Interviewer: One glutamate stands out at this site, projecting from a target helix toward arginines of an antibody Fv. The target is an archaeal thioredoxin-like fold domain-containing protein.

Its sequence is: MRVSNDVLREIEITFFFTPDCESCEEVYEFIEENLERISTEIGVKVTLKPIEVFSHLSIAEELGIVAVPSILIGKRMIIGSKEKSELIDEIKEAIKEVVESE

The starting Fv is: VH: QVQLVQSGAEVKKPGSSVKVSCKASGGLKFYLRIGWVRQAPGQGLEWMGVIYFMSGETDYPQRFQGRVTITADESTATAYMELRSLRSDDTAVYYCARLRLRNDGSITLLYWGQGTLVTVSS VL: DIQMTQSPSSLSASVGDRVTITCRASDMIDDALNWYQHKPGEAPKLLIYSADNLQTGVPSRFSGSGSGTDFTLTINNLQPEDFATYYCQQSYNYLFSFGGGTKVEIK

Predicted complex (target, then binder):
Amino acid sequence: MRVSNDVLREIEITFFFTPDCESCEEVYEFIEENLERISTEIGVKVTLKPIEVFSHLSIAEELGIVAVPSILIGKRMIIGSKEKSELIDEIKEAIKEVVESE
Amino acid sequence: QVQLVQSGAEVKKPGSSVKVSCKASGGLKFYLRIGWVRQAPGQGLEWMGVIYFMSGETDYPQRFQGRVTITADESTATAYMELRSLRSDDTAVYYCARLRLRNDGSITLLYWGQGTLVTVSS
Amino acid sequence: DIQMTQSPSSLSASVGDRVTITCRASDMIDDALNWYQHKPGEAPKLLIYSADNLQTGVPSRFSGSGSGTDFTLTINNLQPEDFATYYCQQSYNYLFSFGGGTKVEIK
Repeated sequence: MRVSNDVLREIEITFFFTPDCESCEEVYEFIEENLERISTEIGVKVTLKPIEVFSHLSIAEELGIVAVPSILIGKRMIIGSKEKSELIDEIKEAIKEVVESE
Repeated sequence: QVQLVQSGAEVKKPGSSVKVSCKASGGLKFYLRIGWVRQAPGQGLEWMGVIYFMSGETDYPQRFQGRVTITADESTATAYMELRSLRSDDTAVYYCARLRLRNDGSITLLYWGQGTLVTVSS
Repeated sequence: DIQMTQSPSSLSASVGDRVTITCRASDMIDDALNWYQHKPGEAPKLLIYSADNLQTGVPSRFSGSGSGTDFTLTINNLQPEDFATYYCQQSYNYLFSFGGGTKVEIK
């Protein structure tokens, strides 16, 4: 009999961007490169979902998106204009908060 | 992680055409731009043109205008380069590359496919 | 069209050497100049963009300089893995002209 608790919890990171955002491509790829390491360190499966803001204005208004790139993890919004190492650290902290709130 | 995978090697006769595919994965598909570069034996790198997936816009150097067509299938993130009226001096390795817009506004060929050998012989 | 002239076409060097490769544009391209490394059987690899910016993961022994029409790639303390062909490429317009290449060989 298989125990289903060997399936990792999945945490989705939502990445908000616009067509004219020069830094968004680089920041997205940086996060994407680090997903497997973050998943292994925390013990969850982390996935990345891009949302283009101008095609989803009602969602962006509801969430109060004021800058791009912005990263949503659970209820925490992270502004992606900070240093890359600080960004990864903040993403890890936000994921841990979601995991621990359960 | 960004990756480009090209179709396999081809042997063609003069006068025919060849169509090489390049499938992109990873990165933001919204910004996907694929260029093509070839290298004939003993020669340097040669730019062949680019397609911007979102707009379908293409740009070709004068020497290839009329002989090359670059197309894209946005749903599969695949670009195609077709070279017509092949000659023996079209024998080369053909690369696709994904263009990256840098934070300073410059454009680079950052990610490359593995290359596709096209041999044109009688 | 903007033509890119590289020199030398080839050079011989030893491990530990400092090598210098030059690239000249036929028209003003400001700092829109990239450098690539190409080894047989491999895809080209970006080294330098916008004349003097080092791509992530490229060793600091590589450096670029220049603006306008005259550009230089410098490799300090040449390593065995640096024996390759080097290409400059203008990105001033979407014709992306390449230089003719400089082959760096073991002396």

How do they meet?

Designer: All structures and binding effects here are computed, and none is measured. Numbering runs sequentially along each chain, without an antibody scheme. That glutamate is target Glu25, which forms salt bridges with VH Arg33 and Arg98. Target Glu26, Glu29 and Glu32 extend the acidic surface, while CDR-H1 covers a neighboring hydrophobic patch around target Phe17. Each variant is compared with the parent, the best design so far.

Interviewer: What happens with VH arginine 100 to tyrosine and leucine 101 to glutamate?

Designer: In CDR-H3, Arg100 lies against target Glu25 and Glu26 and forms a salt bridge with Glu29, while Leu101 touches target Glu22. The variant is predicted to bind far worse. It has no reliable pose. Removing a positive charge and adding a negative one probably suits this acidic surface poorly.

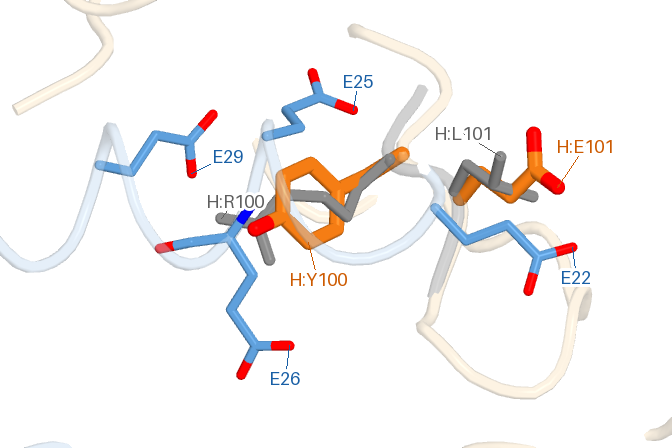
VH arginine 100 to tyrosine and leucine 101 to glutamate on the parent's pose, with old side chains gray, new ones orange, and target Glu22, Glu25, Glu26 and Glu29 blue. Here and below, any dashes link polar atoms that lie close in one sampled model; only those that persist from model to model count as bonds in the text.

Interviewer: And VH leucine 28 to glycine?

Designer: This CDR-H1 leucine nestles among target Phe15, Phe17, Tyr28 and Pro50. The swap is expected to reduce affinity sharply. No dependable placement emerges, plausibly because glycine leaves that hydrophobic patch uncovered and loosens the loop.

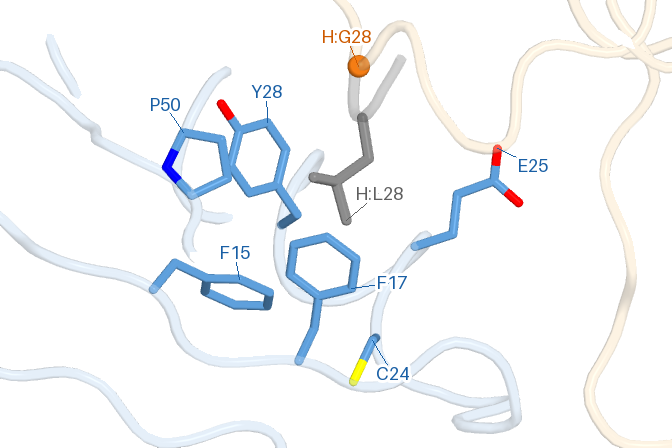
VH leucine 28 to glycine on the parent's pose, near target Phe15, Phe17, Tyr28 and Pro50.

Interviewer: What about VH tyrosine 31 to phenylalanine?

Designer: Also in CDR-H1, the tyrosine contacts target Phe17, Pro19, Cys24 and Glu25 and hydrogen-bonds to the Thr18 backbone. The calculation favors the swap, making this the parent. The ring still meets target Phe17, Pro19 and Glu25. Elsewhere, VH Leu28 reaches target Cys24, and backbone hydrogen bonds appear from VH Gln1 to target Glu32 and VH Leu101 to target Glu25. Losing the hydroxyl may let the interface settle differently.

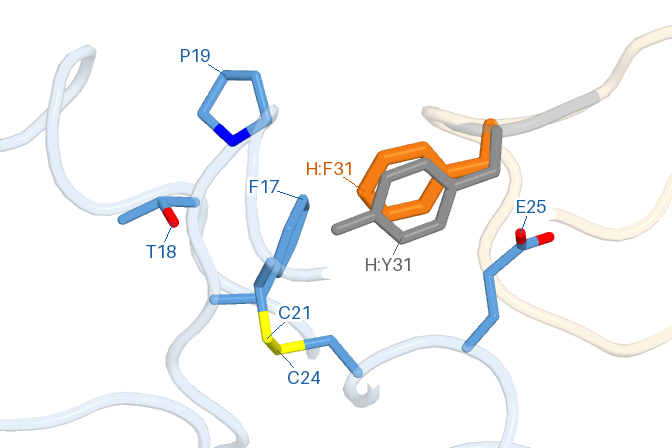
VH tyrosine 31 to phenylalanine, with target Phe17, Thr18, Pro19 and Glu25.

Interviewer: How about VH leucine 28 to isoleucine with VL tyrosine 92 to leucine?

Designer: VH Leu28 now touches target Phe17, Cys24, Glu25, Tyr28 and Pro50, whereas VL Tyr92, in CDR-L3, has no lasting contact. This variant is predicted to bind better, and both swaps carry forward. The isoleucine sits against target Phe15, Phe17, Tyr28 and Pro50, and VL Leu92 remains unengaged. Isoleucine's branching may fit the patch better, but neither swap is tested alone.

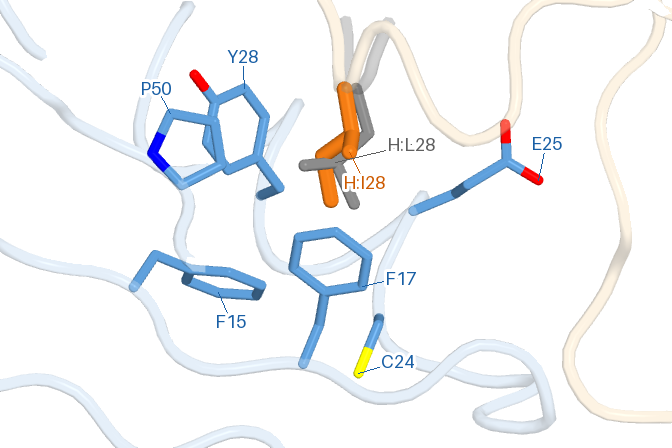
VH leucine 28 to isoleucine, among target Phe15, Phe17, Tyr28 and Pro50.

Interviewer: What does VH arginine 100 to serine do?

Designer: The arginine runs along target Glu25, Glu26 and Glu29, pairing its charge with the last. Serine is strongly disfavored by the calculation. It only grazes Glu25 and Glu29, although VH Asn103 gains a backbone hydrogen bond to target Glu26. The lost reach and charge probably both matter.

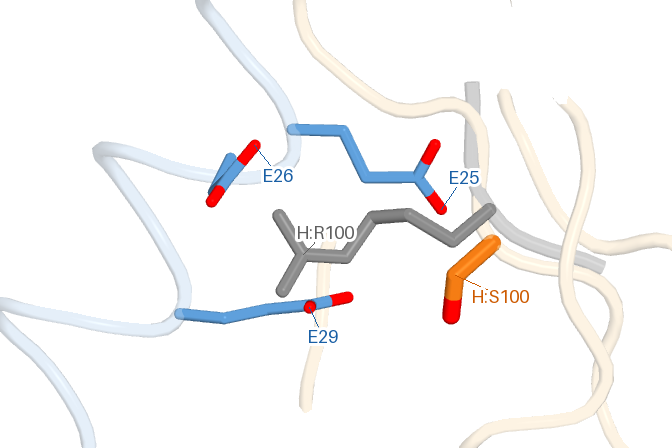
VH arginine 100 to serine, facing target Glu25, Glu26 and Glu29.

Interviewer: And VH arginine 100 to lysine with arginine 102 to serine?

Designer: Arg100 has its salt bridge to target Glu29, while Arg102 just brushes target Glu22. Together the swaps are expected to reduce affinity greatly, and the pose is uncertain. Lysine keeps the charge but may not replace arginine's broad hydrogen-bonding group. Losing the charge at VH 102 could also contribute.

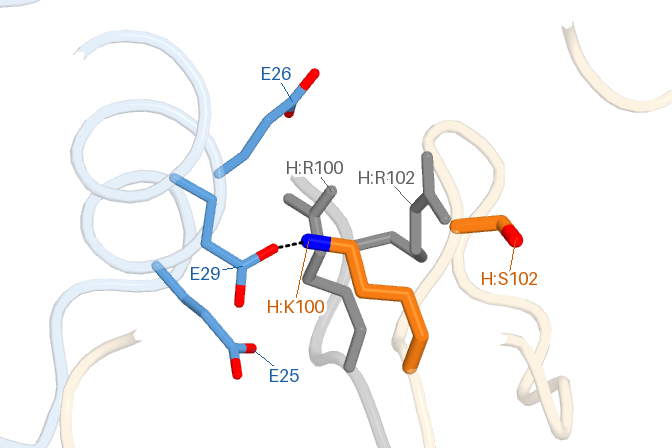
VH arginine 100 to lysine and arginine 102 to serine, with target Glu25, Glu26 and Glu29.

Interviewer: What of VH glycine 27 to tyrosine with leucine 101 to asparagine?

Designer: Gly27, in CDR-H1, makes a backbone hydrogen bond to target Glu32. Leu101 makes one to target Glu25 and rests against Glu22. Predicted binding is much worse, with no trustworthy arrangement to inspect. A bulky ring might distort CDR-H1, though this pair cannot assign the blame.

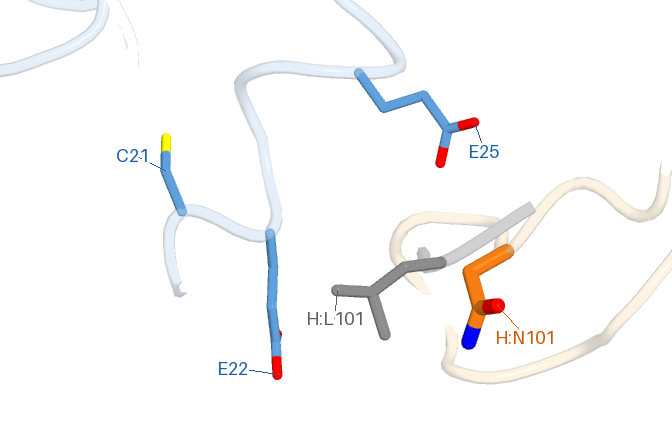
VH leucine 101 to asparagine, near target Cys21, Glu22 and Glu25.

Interviewer: How does VH arginine 100 to glutamine fare?

Designer: The arginine spans target Glu25, Glu26 and Glu29. The calculation heavily disfavors its replacement and settles on no clear pose. Glutamine can hydrogen-bond but is shorter and neutral, which suggests that polarity alone is insufficient here.

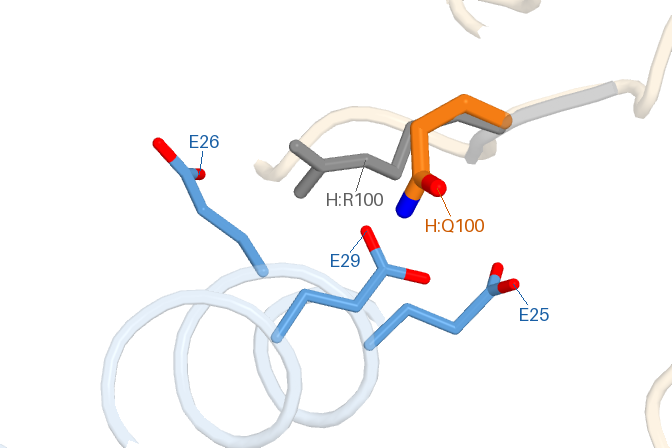
VH arginine 100 to glutamine on the parent's pose, beside target Glu25, Glu26 and Glu29.

Interviewer: And VH arginine 33 to histidine?

Designer: This CDR-H1 arginine forms a salt bridge with target Glu25. A large drop in affinity is expected, and the Fv cannot be placed with confidence. Histidine, shorter and mostly uncharged at neutral pH, probably cannot maintain that bridge.

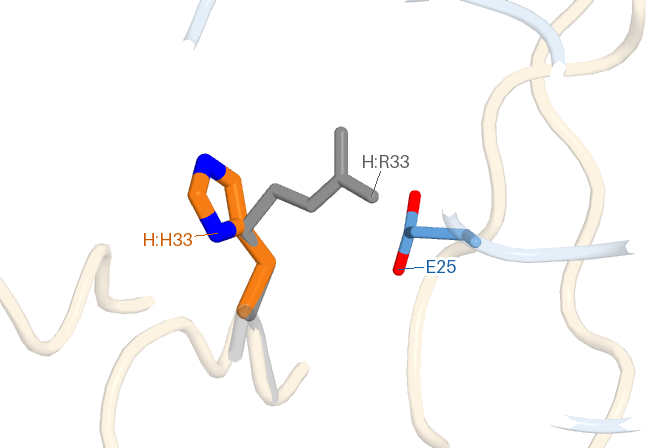
VH arginine 33 to histidine on the parent's pose, with target Glu25.

Interviewer: What about VH glycine 27 to proline with leucine 99 to aspartate?

Designer: Gly27 bonds through its backbone to target Glu32, and Leu99, in CDR-H3, skims target Glu25. The variant is predicted to bind far worse, its contacts unresolved. Proline restricts the backbone and lacks an amide hydrogen, while aspartate brings negative charge near Glu25. Either could be responsible.

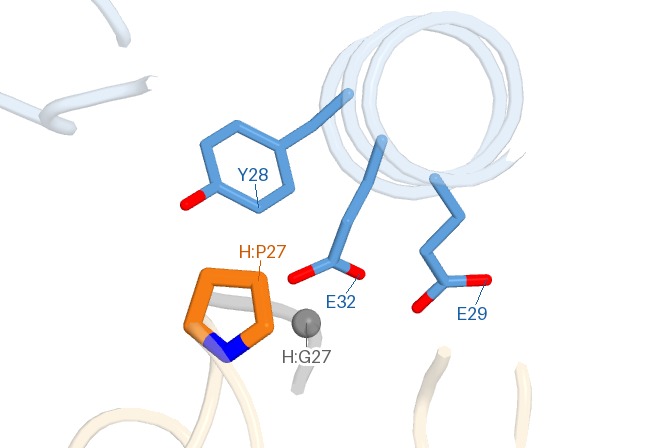
VH glycine 27 to proline on the parent's pose, near target Tyr28, Glu29 and Glu32.

Interviewer: What comes of VH asparagine 103 to histidine?

Designer: This CDR-H3 asparagine touches target Ser23 and hydrogen-bonds to Glu26. Predicted affinity is about unchanged, so the parent stays. Histidine gives up both contacts and only brushes target Glu22, suggesting that they contribute little overall.

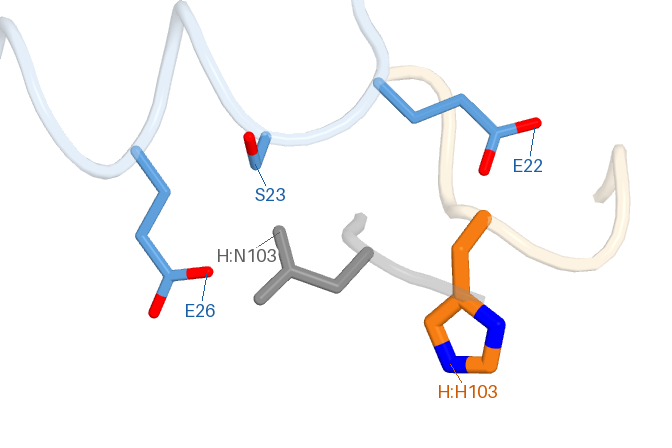
VH asparagine 103 to histidine, with target Glu22, Ser23 and Glu26.

Interviewer: And VH leucine 101 to alanine?

Designer: The leucine leans on target Glu22 and has a backbone hydrogen bond to Glu25. The calculation has no real preference, and the parent is kept. Alanine retains just a glancing contact with Glu25, so a large hydrophobic side chain seems dispensable here.

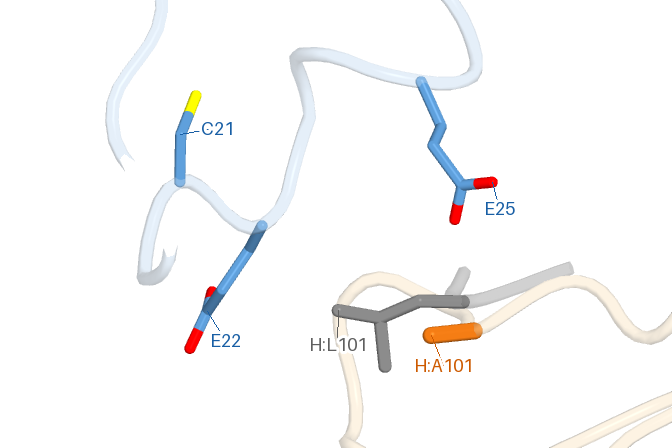
VH leucine 101 to alanine, beside target Cys21, Glu22 and Glu25.

Interviewer: How about VH isoleucine 28 to glutamate with arginine 100 to lysine?

Designer: Ile28 covers target Phe15, Phe17, Tyr28 and Pro50, and Arg100 lies along the acidic helix. These swaps are expected to reduce affinity severely. No convincing pose remains. Burying a carboxylate among aromatic rings is probably costly, and lysine may add to the loss.

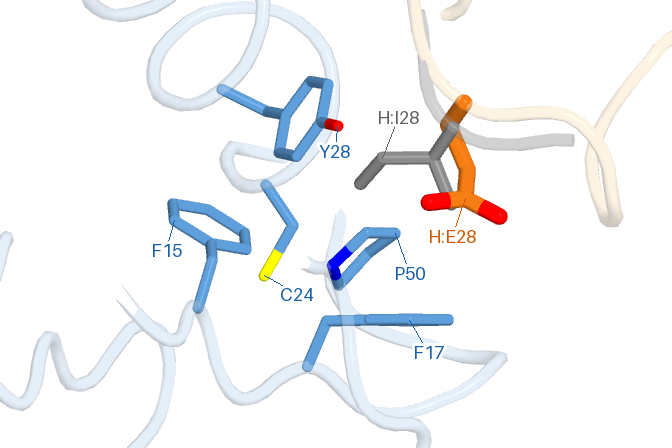
VH isoleucine 28 to glutamate on the parent's pose, among target Phe15, Phe17, Tyr28 and Pro50.

Interviewer: What happens with VH arginine 100 to tyrosine and tyrosine 111 to tryptophan?

Designer: Both CDR-H3 residues press against target Glu29, Arg100 with a salt bridge and Tyr111 with a hydrogen bond. The pair is strongly disfavored by the calculation, leaving the geometry in doubt. The new rings plausibly deprive Glu29 of its charged partner and a well-placed hydroxyl.

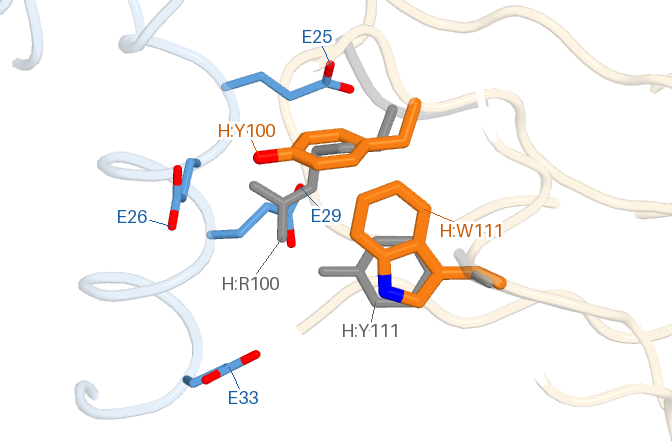
VH arginine 100 to tyrosine and tyrosine 111 to tryptophan, with target Glu25, Glu26, Glu29 and Glu33.

Interviewer: And VH phenylalanine 30 to leucine with aspartate 104 to threonine?

Designer: Phe30, in CDR-H1, contacts target Phe17, Pro19 and Glu52. Asp104, in CDR-H3, has no persistent target partner. The prediction is for much worse binding. Leucine keeps target Phe17 and Pro19 but loses Glu52, threonine stays unengaged, and VH Arg100 gains a salt bridge to target Glu25. These modest changes do not explain so large a loss.

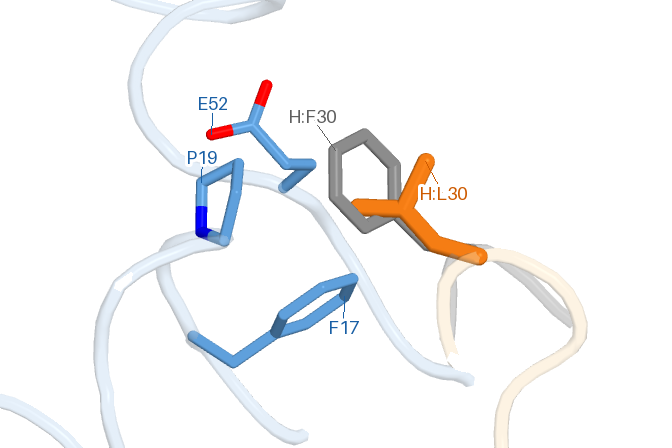
VH phenylalanine 30 to leucine, near target Phe17, Pro19 and Glu52.

Interviewer: What of VH arginine 100 to methionine with asparagine 103 to serine?

Designer: Arg100 bridges to target Glu29, and Asn103 meets target Ser23 and Glu26. This variant is predicted to bind far worse. Methionine still lies along target Glu25, Glu26 and Glu29, serine touches Ser23 and hydrogen-bonds to Glu26, and VH Arg98 picks up a salt bridge to target Glu29. With packing preserved, the missing charge at VH 100 is the likeliest cause, though it is not isolated.

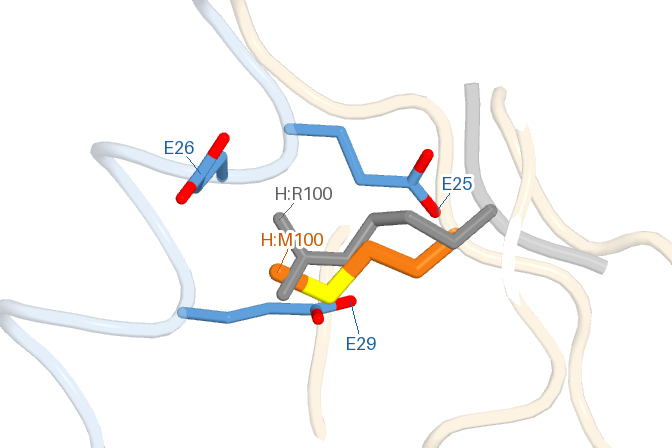
VH arginine 100 to methionine, along target Glu25, Glu26 and Glu29.

Interviewer: How does VH glycine 26 to glutamine fare?

Designer: This CDR-H1 glycine hardly reaches target Glu32. Affinity is expected to fall steeply, and no firm pose is found. That faint contact cannot explain it, but the loop may need a backbone shape that glycine adopts easily.

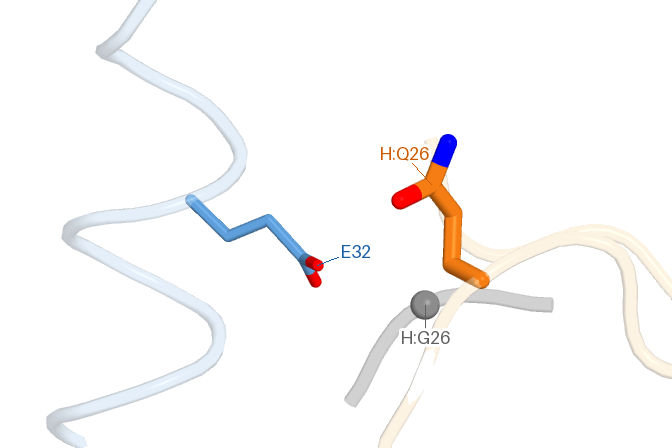
VH glycine 26 to glutamine on the parent's pose, with target Glu32.

Interviewer: And VH leucine 101 to asparagine with asparagine 103 to aspartate?

Designer: Leu101 touches target Glu22 and bonds through the backbone to Glu25, while Asn103 touches target Ser23 and hydrogen-bonds to Glu26. The pair is expected to enhance affinity and is carried forward. VH Asn101 keeps the backbone bond but leaves target Glu22. VH Asp103 stays on target Ser23, close to the like charge of Glu26, and VH Arg98 loses its salt bridge to target Glu25. The contacts do not account for the gain.

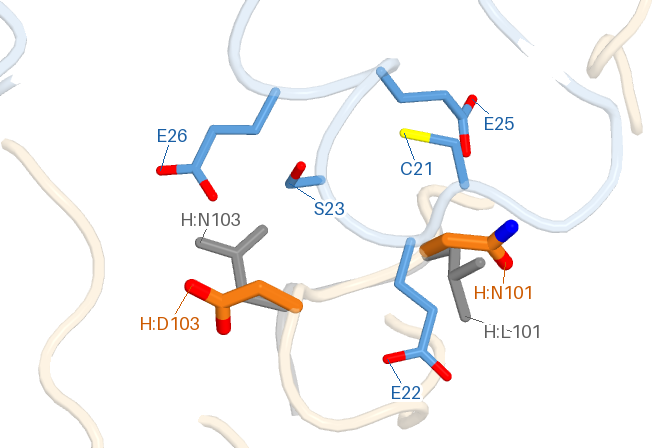
VH leucine 101 to asparagine and asparagine 103 to aspartate, with target Glu22, Ser23, Glu25 and Glu26.

Interviewer: Which design comes out best overall?

Designer: That one, which is predicted to bind far better than the start. It carries VH Ile28, Phe31, Asn101 and Asp103, plus VL Leu92, and its interface is modelled with confidence.

Its sequence is: VH: QVQLVQSGAEVKKPGSSVKVSCKASGGIKFFLRIGWVRQAPGQGLEWMGVIYFMSGETDYPQRFQGRVTITADESTATAYMELRSLRSDDTAVYYCARLRNRDDGSITLLYWGQGTLVTVSS VL: DIQMTQSPSSLSASVGDRVTITCRASDMIDDALNWYQHKPGEAPKLLIYSADNLQTGVPSRFSGSGSGTDFTLTINNLQPEDFATYYCQQSLNYLFSFGGGTKVEIK

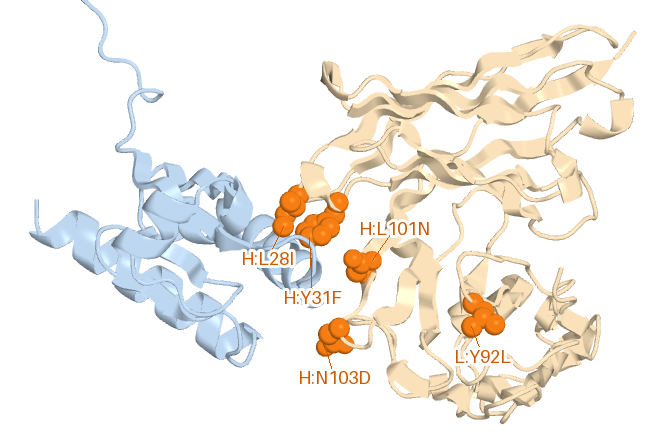
The whole final complex, with the target pale blue, the binder pale orange and side chains that differ from the start as orange spheres.

Interviewer: So what does this target want from a binder?

Designer: The predictions favor a VH surface that matches both the hydrophobic patch and the acidic helix. Over target Phe15, Phe17, Pro19, Tyr28 and Pro50, they favor a branched hydrophobic residue at VH 28 and phenylalanine at VH 31, and probably at VH 30 too. Along the helix, they favor VH Arg33 against target Glu25 and VH Arg100 across target Glu25, Glu26 and Glu29, where it ends up forming salt bridges with Glu26 and Glu29. Every variant replacing Arg100 is strongly disfavored, although only serine and glutamine are tried alone. VH Tyr111 also hydrogen-bonds to target Glu29, but its contribution is not isolated.

VH 101 and 103 are more tolerant, with asparagine and aspartate favored as a pair, so added negative charge is not always penalized. The predictions argue against stripping the side chain from VH 28 or giving up the arginines at VH 33 and 100, and, from paired swaps, against an acid at VH 28. They also favor keeping glycine at VH 26 and probably at VH 27, where the backbone meets target Glu32.